# Nanobody substitutions against a DUF427 domain-containing protein

This site on a DUF427 domain-containing protein from Actinomycetes mixes aromatic side chains with acidic and basic ones, spread over strands and loops. A binder must cover the nonpolar surface while compensating any polar group that it shields from water. The binder here is a 115-residue nanobody, numbered sequentially rather than by an antibody scheme. All structures and changes in binding are computed predictions, not measurements.

Target sequence: MTAGHRITVEKGTEHVRVVHGDQVLADTDRPLVLRETGLPVRYYIPAEDVRLDLLTPSDTHTYCPFKGTASYWSLPDAADLVWAYPDPKPEVAEIKDHLCFYEVEITD

Starting nanobody: QLQLVESGGGLVQAGGSMRLSCAASRNVDYVEIGWHRQAPGKQRELVAKIVRKTPDYADSVKGRFTISRDNTKNTVYLQMNSLKVEDTAVYYCAALLPGGYDPYWGQGTQVTVSS

The nanobody meets the target mainly through its CDR1 and CDR3 loops. Each candidate carries substitutions in the nanobody and is compared with the running best from which it is made, initially the starting design.

1. Tyr101→Ile with Asp102→Thr, both in CDR3, ranks far worse. Binder Tyr101 lies against target His5, Cys64, Pro65 and Phe66, while binder Asp102 only grazes target Tyr63. The candidate has no reliable modelled placement. Losing the ring is a plausible cause, but the two effects cannot be separated.

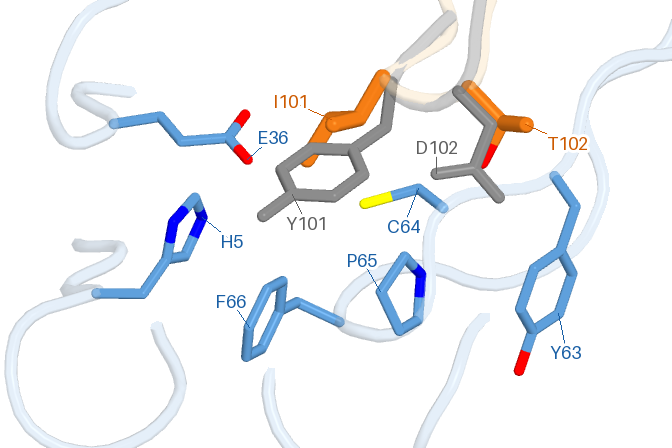
Tyr101→Ile and Asp102→Thr near target Tyr63, Pro65 and Phe66, with old side chains gray, new ones orange and target residues blue. Throughout, dashed lines are the polar contacts of just the one model drawn; only those that persist from model to model count as bonds in the text.

2. Gly99→Asp in CDR3 is expected to help. Glycine's backbone hydrogen-bonds to target Tyr72 and Tyr85. Aspartate instead forms salt bridges with target Arg42 and Lys67 and hydrogen bonds with target Trp83 and Tyr85. Surrounding a carboxylate with positive charges and donors probably outweighs a lost backbone bond from binder Gly100 to target Tyr72. This candidate becomes the running best.

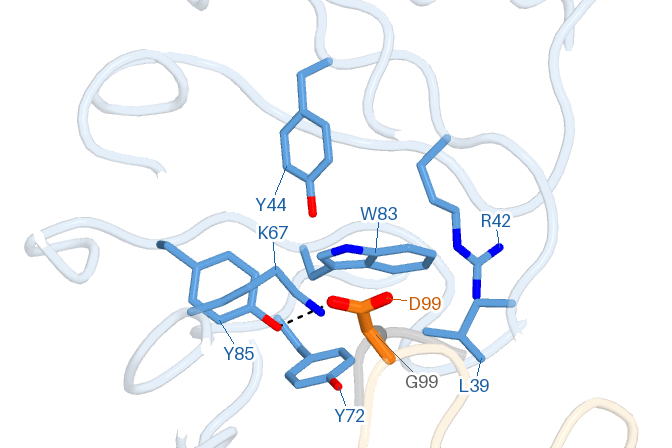
Gly99→Asp among target Arg42, Lys67, Trp83 and Tyr85.

3. Asp99→Arg ranks far lower, and the model finds no dependable binding arrangement. A long, positive side chain replaces the partner of target Arg42 and Lys67, so repulsion and crowding are both likely. Asp99 stays in the binder.

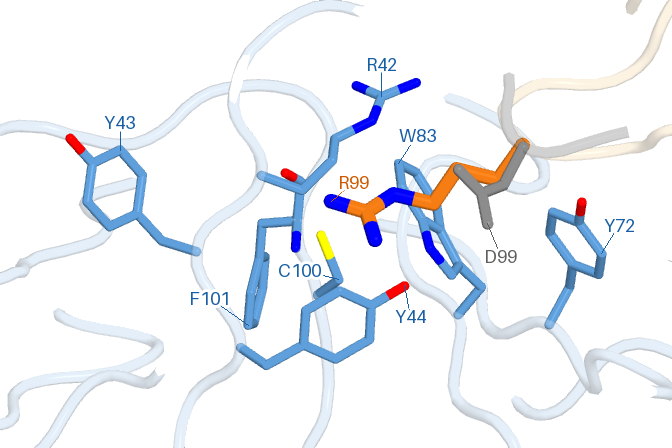
Asp99→Arg, laid onto the earlier design's pose, near target Arg42, Tyr72 and Trp83.

4. Asp99→Ala with Asp102→Gly is expected to hurt greatly. Alanine touches target Tyr72 and Trp83 and makes backbone hydrogen bonds, but cannot form salt bridges. Binder Pro98 also loses its backbone bond to target Arg42. The new glycine makes no lasting contact and may loosen CDR3, so either substitution could contribute.

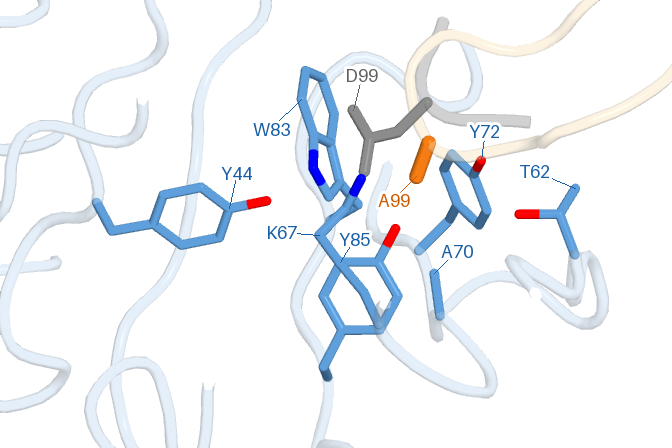
Asp99→Ala beside target Tyr72, Trp83 and Tyr85.

5. Tyr30→Phe in CDR1 with Pro98→Asp in CDR3 ranks much worse, leaving the complex uncertain. In the running best, the tyrosine rests on target Ala78, Leu81 and Tyr102, and the proline on target Trp83 and Tyr102. Burying a charge against those rings may be costly, although the missing tyrosine hydroxyl could also matter.

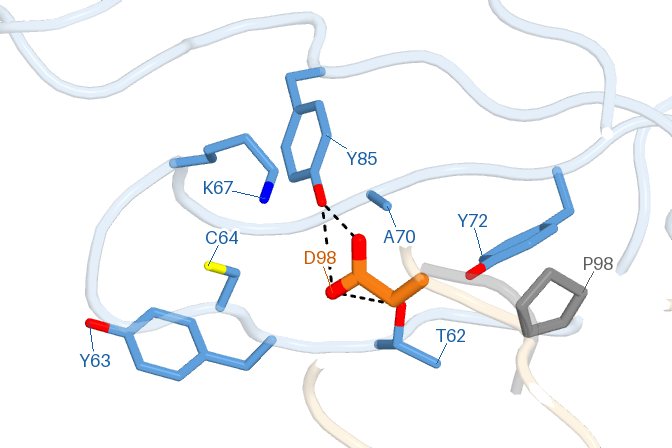
Pro98→Asp with target Thr62, Lys67, Tyr72 and Tyr85.

6. With Pro98→Leu and Tyr101→Met, the candidate ranks far lower. The nanobody shifts: leucine meets target Thr60, Thr62 and Tyr72 instead of Trp83 and Tyr102, and methionine meets target Thr62 instead of Cys64, Pro65 and Phe66. Binder Arg26 loses its salt bridge to target Asp80. New CDR1 contacts apparently fail to compensate, and neither substitution can be blamed alone.

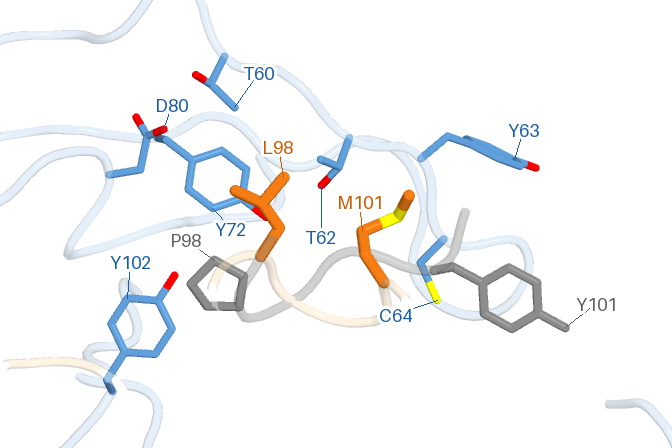
Pro98→Leu and Tyr101→Met near target Thr60, Thr62 and Tyr72.

7. Pro98→Met ranks about the same. Like proline, methionine lies against target Trp83 and Tyr102 and bonds through its backbone to target Arg42. In CDR2, binder Val51 now touches target Tyr102, and binder Arg52 forms a salt bridge with target Glu103. Lost hydrogen bonds from binder Gln1 and Tyr104 may offset these gains. The running best is unchanged.

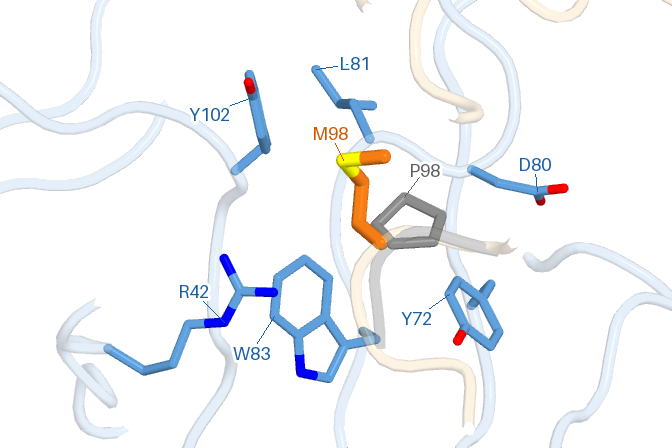
Pro98→Met beside target Arg42, Trp83 and Tyr102.

8. Val31→Thr in CDR1 with Pro98→Met ranks higher. Methionine again preserves proline's contacts and the same CDR2 contacts appear, while binder Gln1 releases target Asp59 and binder Tyr101 releases target Cys64. Since methionine alone is neutral, threonine appears to supply the gain in this pairing. Neither valine nor threonine touches the target steadily, so the contacts do not explain why. Both substitutions enter the running best.

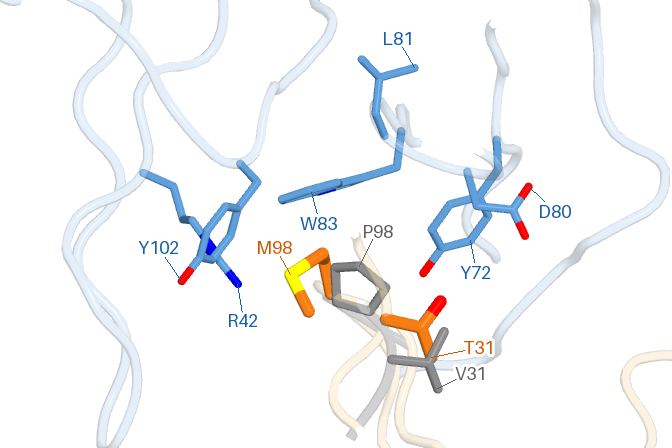
Pro98→Met and Val31→Thr with target Leu81, Trp83 and Tyr102.

9. Tyr30→Met is expected to hurt substantially, and no trustworthy complex emerges. This time the tyrosine is replaced on its own. Its flat, rigid ring probably covers target Ala78, Leu81 and Tyr102 in a way that a slender, flexible chain cannot.

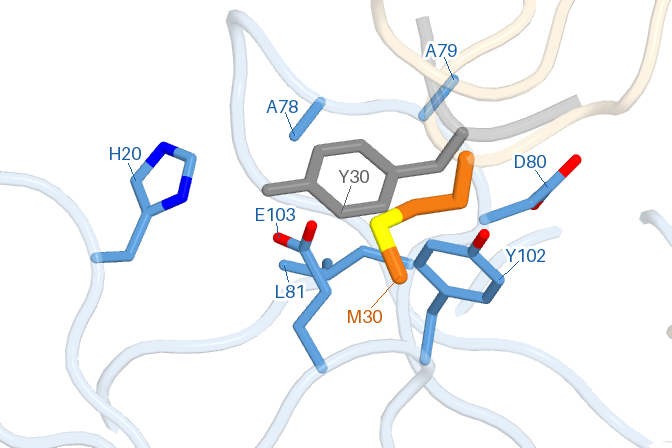
Tyr30→Met, laid onto the earlier design's pose, near target Ala78, Leu81 and Tyr102.

10. Combining Tyr30→Ile with Asp99→Leu gives a candidate that ranks far worse and cannot be placed reliably. It removes both the ring against target Leu81 and Tyr102 and the charge paired with target Arg42 and Lys67. Branched aliphatic chains reproduce neither feature, though the share of each substitution is unknown.

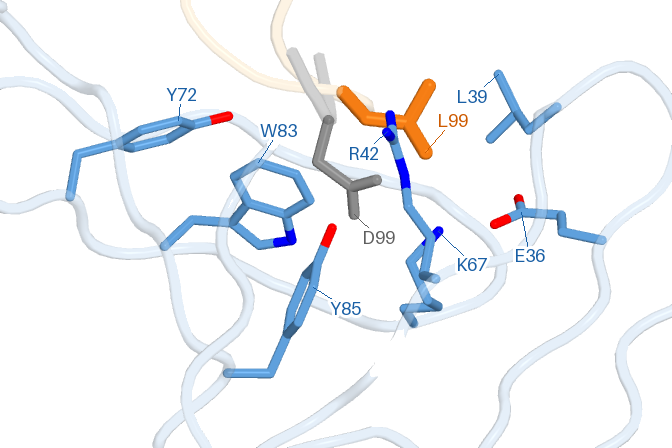
Asp99→Leu, laid onto the earlier design's pose, among target Arg42, Lys67 and Trp83.

11. Asn27→Met in CDR1 ranks much lower. Asparagine hydrogen-bonds to the backbone of target Ala79, whereas methionine simply lies along target Asp77, Ala78 and Ala79. Binder Arg26 and Asp99 each gain a hydrogen bond, yet the outcome suggests that this target loop is better served by a polar partner than by nonpolar cover.

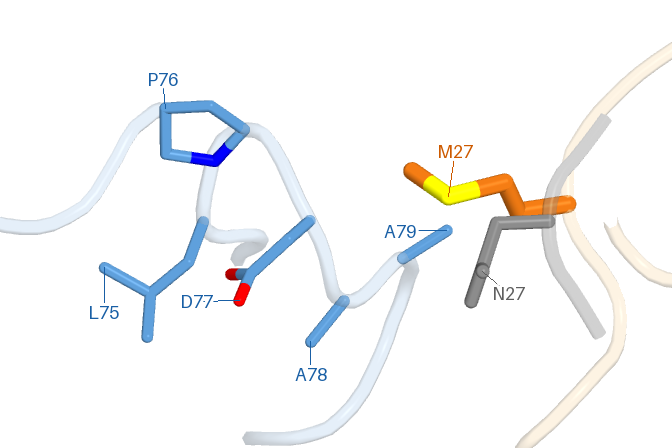
Asn27→Met beside target Asp77, Ala78 and Ala79.

12. Arg26→Leu in CDR1 is expected to hurt severely. Arginine rests on target Ala79 and forms a salt bridge with target Asp80, while leucine merely brushes target Thr60. Binder Leu97 also loses contact with target Asp80. Arginine's reach and charge probably hold this acidic loop against the nanobody.

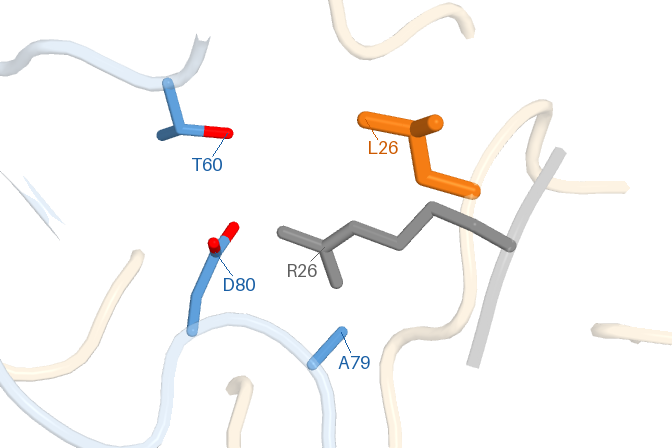
Arg26→Leu with target Thr60, Ala79 and Asp80.

13. Tyr101→Trp leaves the ranking essentially unchanged. Tryptophan keeps tyrosine's contacts with target Pro65 and Phe66 and adds target His5 and Cys64. The patch seems to accept a larger aromatic ring without rewarding it, and the running best keeps tyrosine.

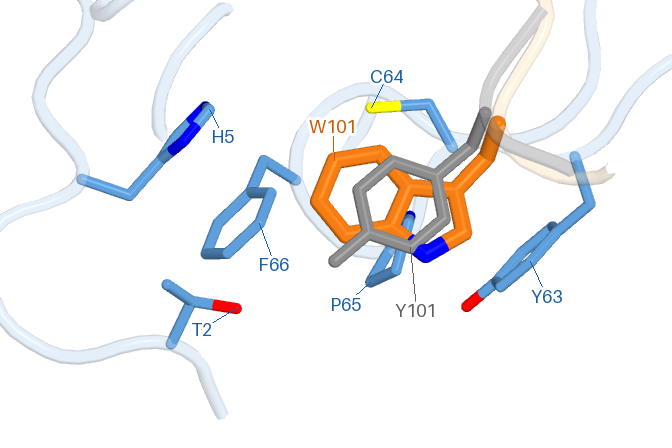
Tyr101→Trp near target His5, Cys64, Pro65 and Phe66.

14. Asp99→Met with Tyr101→Val ranks far lower, with no convincing placement on the target. Methionine cannot replace the salt bridges to target Arg42 and Lys67, and valine is probably too short to cover target Pro65 and Phe66. Either loss could account for the outcome.

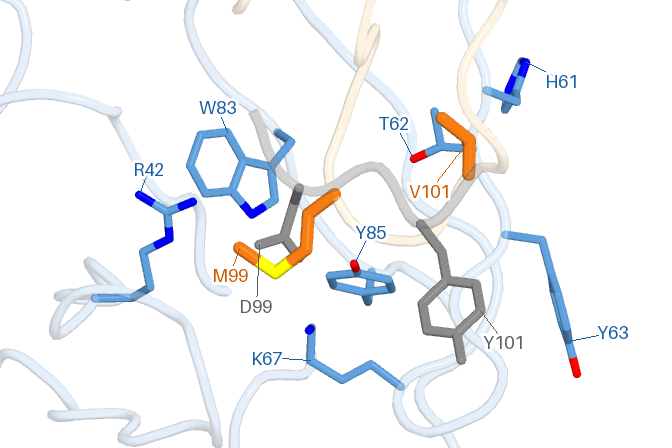
Asp99→Met and Tyr101→Val, laid onto the earlier design's pose, near target Arg42, Tyr63 and Lys67.

15. The Tyr101→His candidate ranks much worse. The nanobody moves, histidine settles against target Tyr72 and Asp80 instead of Pro65 and Phe66, and binder Asp99 loses its salt bridge to target Arg42. Given that tryptophan is tolerated, histidine's ring is probably too small or too polar for the original patch.

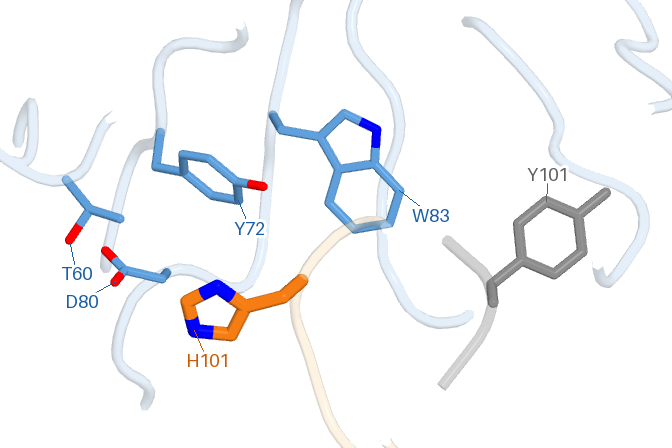
Tyr101→His, with the old binder laid onto the new pose, near target Tyr72 and Asp80.

16. Asp99→Gly ranks better, returning the starting residue to the running best. Aspartate has its salt bridges, but in this background it also sits near the like charge of target Glu36. Glycine instead bonds through its backbone to target Thr62, Tyr72 and Tyr85. Binder Gly100 gains a hydrogen bond to target Thr62 and binder Tyr30 gains one to target His20, although binder Met98 loses its bond to target Arg42. Relief of repulsion and a closer backbone fit may explain the gain. The contrast with candidate 2 suggests that the preference depends on binder positions 31 and 98, which have since changed.

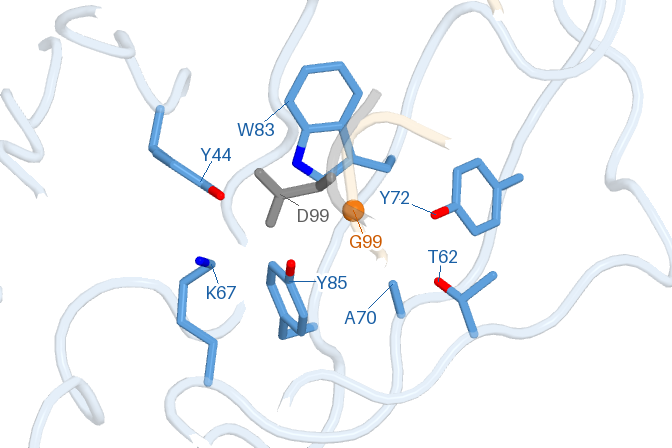
Asp99→Gly among target Thr62, Tyr72 and Tyr85.

17. Leu97→Val with Met98→Trp, both in CDR3, is expected to hurt greatly, and the binding arrangement becomes uncertain. Leucine spans target Thr62, Tyr72 and Asp80, while methionine fits against target Trp83 and Tyr102. Valine may fall short and tryptophan may crowd its neighbours, but neither is tested alone.

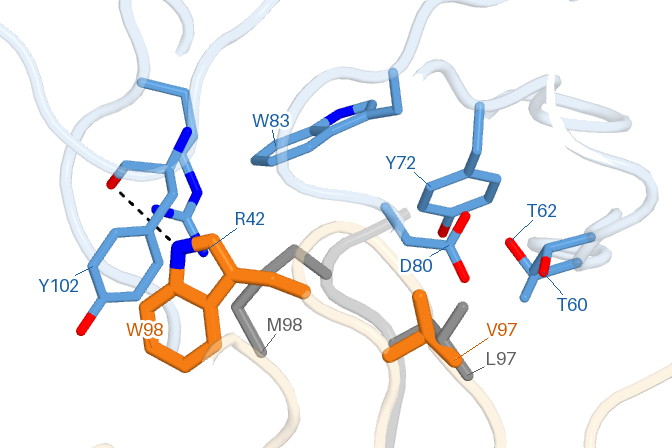
Leu97→Val and Met98→Trp near target Thr62, Tyr72, Trp83 and Tyr102.

Candidate 16 is the overall best. It ranks far better than the starting design, differs from it only by Val31→Thr and Pro98→Met, and has a confidently predicted interface.

Final nanobody: QLQLVESGGGLVQAGGSMRLSCAASRNVDYTEIGWHRQAPGKQRELVAKIVRKTPDYADSVKGRFTISRDNTKNTVYLQMNSLKVEDTAVYYCAALLMGGYDPYWGQGTQVTVSS

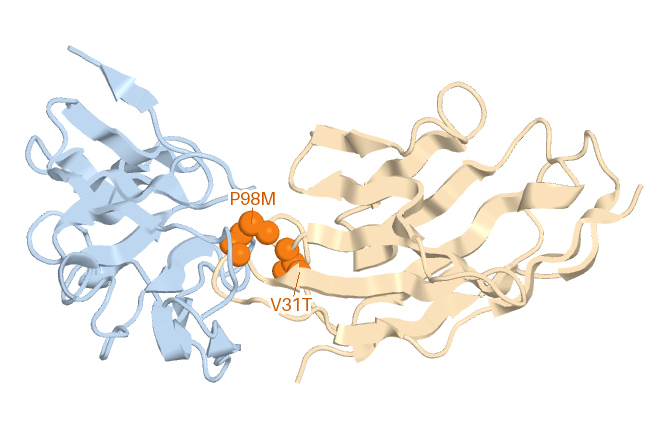
The whole final complex, with the target pale blue, the binder pale orange and the changed binder side chains, Thr31 and Met98, as orange spheres.

Against this target, the predictions favor a CDR1 with a long, positive Arg26 for target Asp80, a polar Asn27 for the neighbouring target backbone, and an aromatic Tyr30 against target His20, Leu81 and Tyr102. Binder Thr31 is favored alongside Met98 despite having no steady contact. Binder Val51 and Arg52 meet target Tyr102 and Glu103, though neither is varied.

In CDR3, the predictions favor keeping binder Leu97 against target Tyr72 and placing methionine or proline at binder position 98 against target Trp83 and Tyr102. Binder Gly99 and Gly100 offer their backbones to target hydroxyl groups, with aspartate preferred at 99 only in the starting background. Binder position 101 calls for a large aromatic ring, tyrosine or tryptophan, over target Pro65 and Phe66. The clearest things to avoid in the binder are nonpolar replacements at 26 and 27, loss of the ring at 30, a bulky positive side chain at 99, and histidine at 101.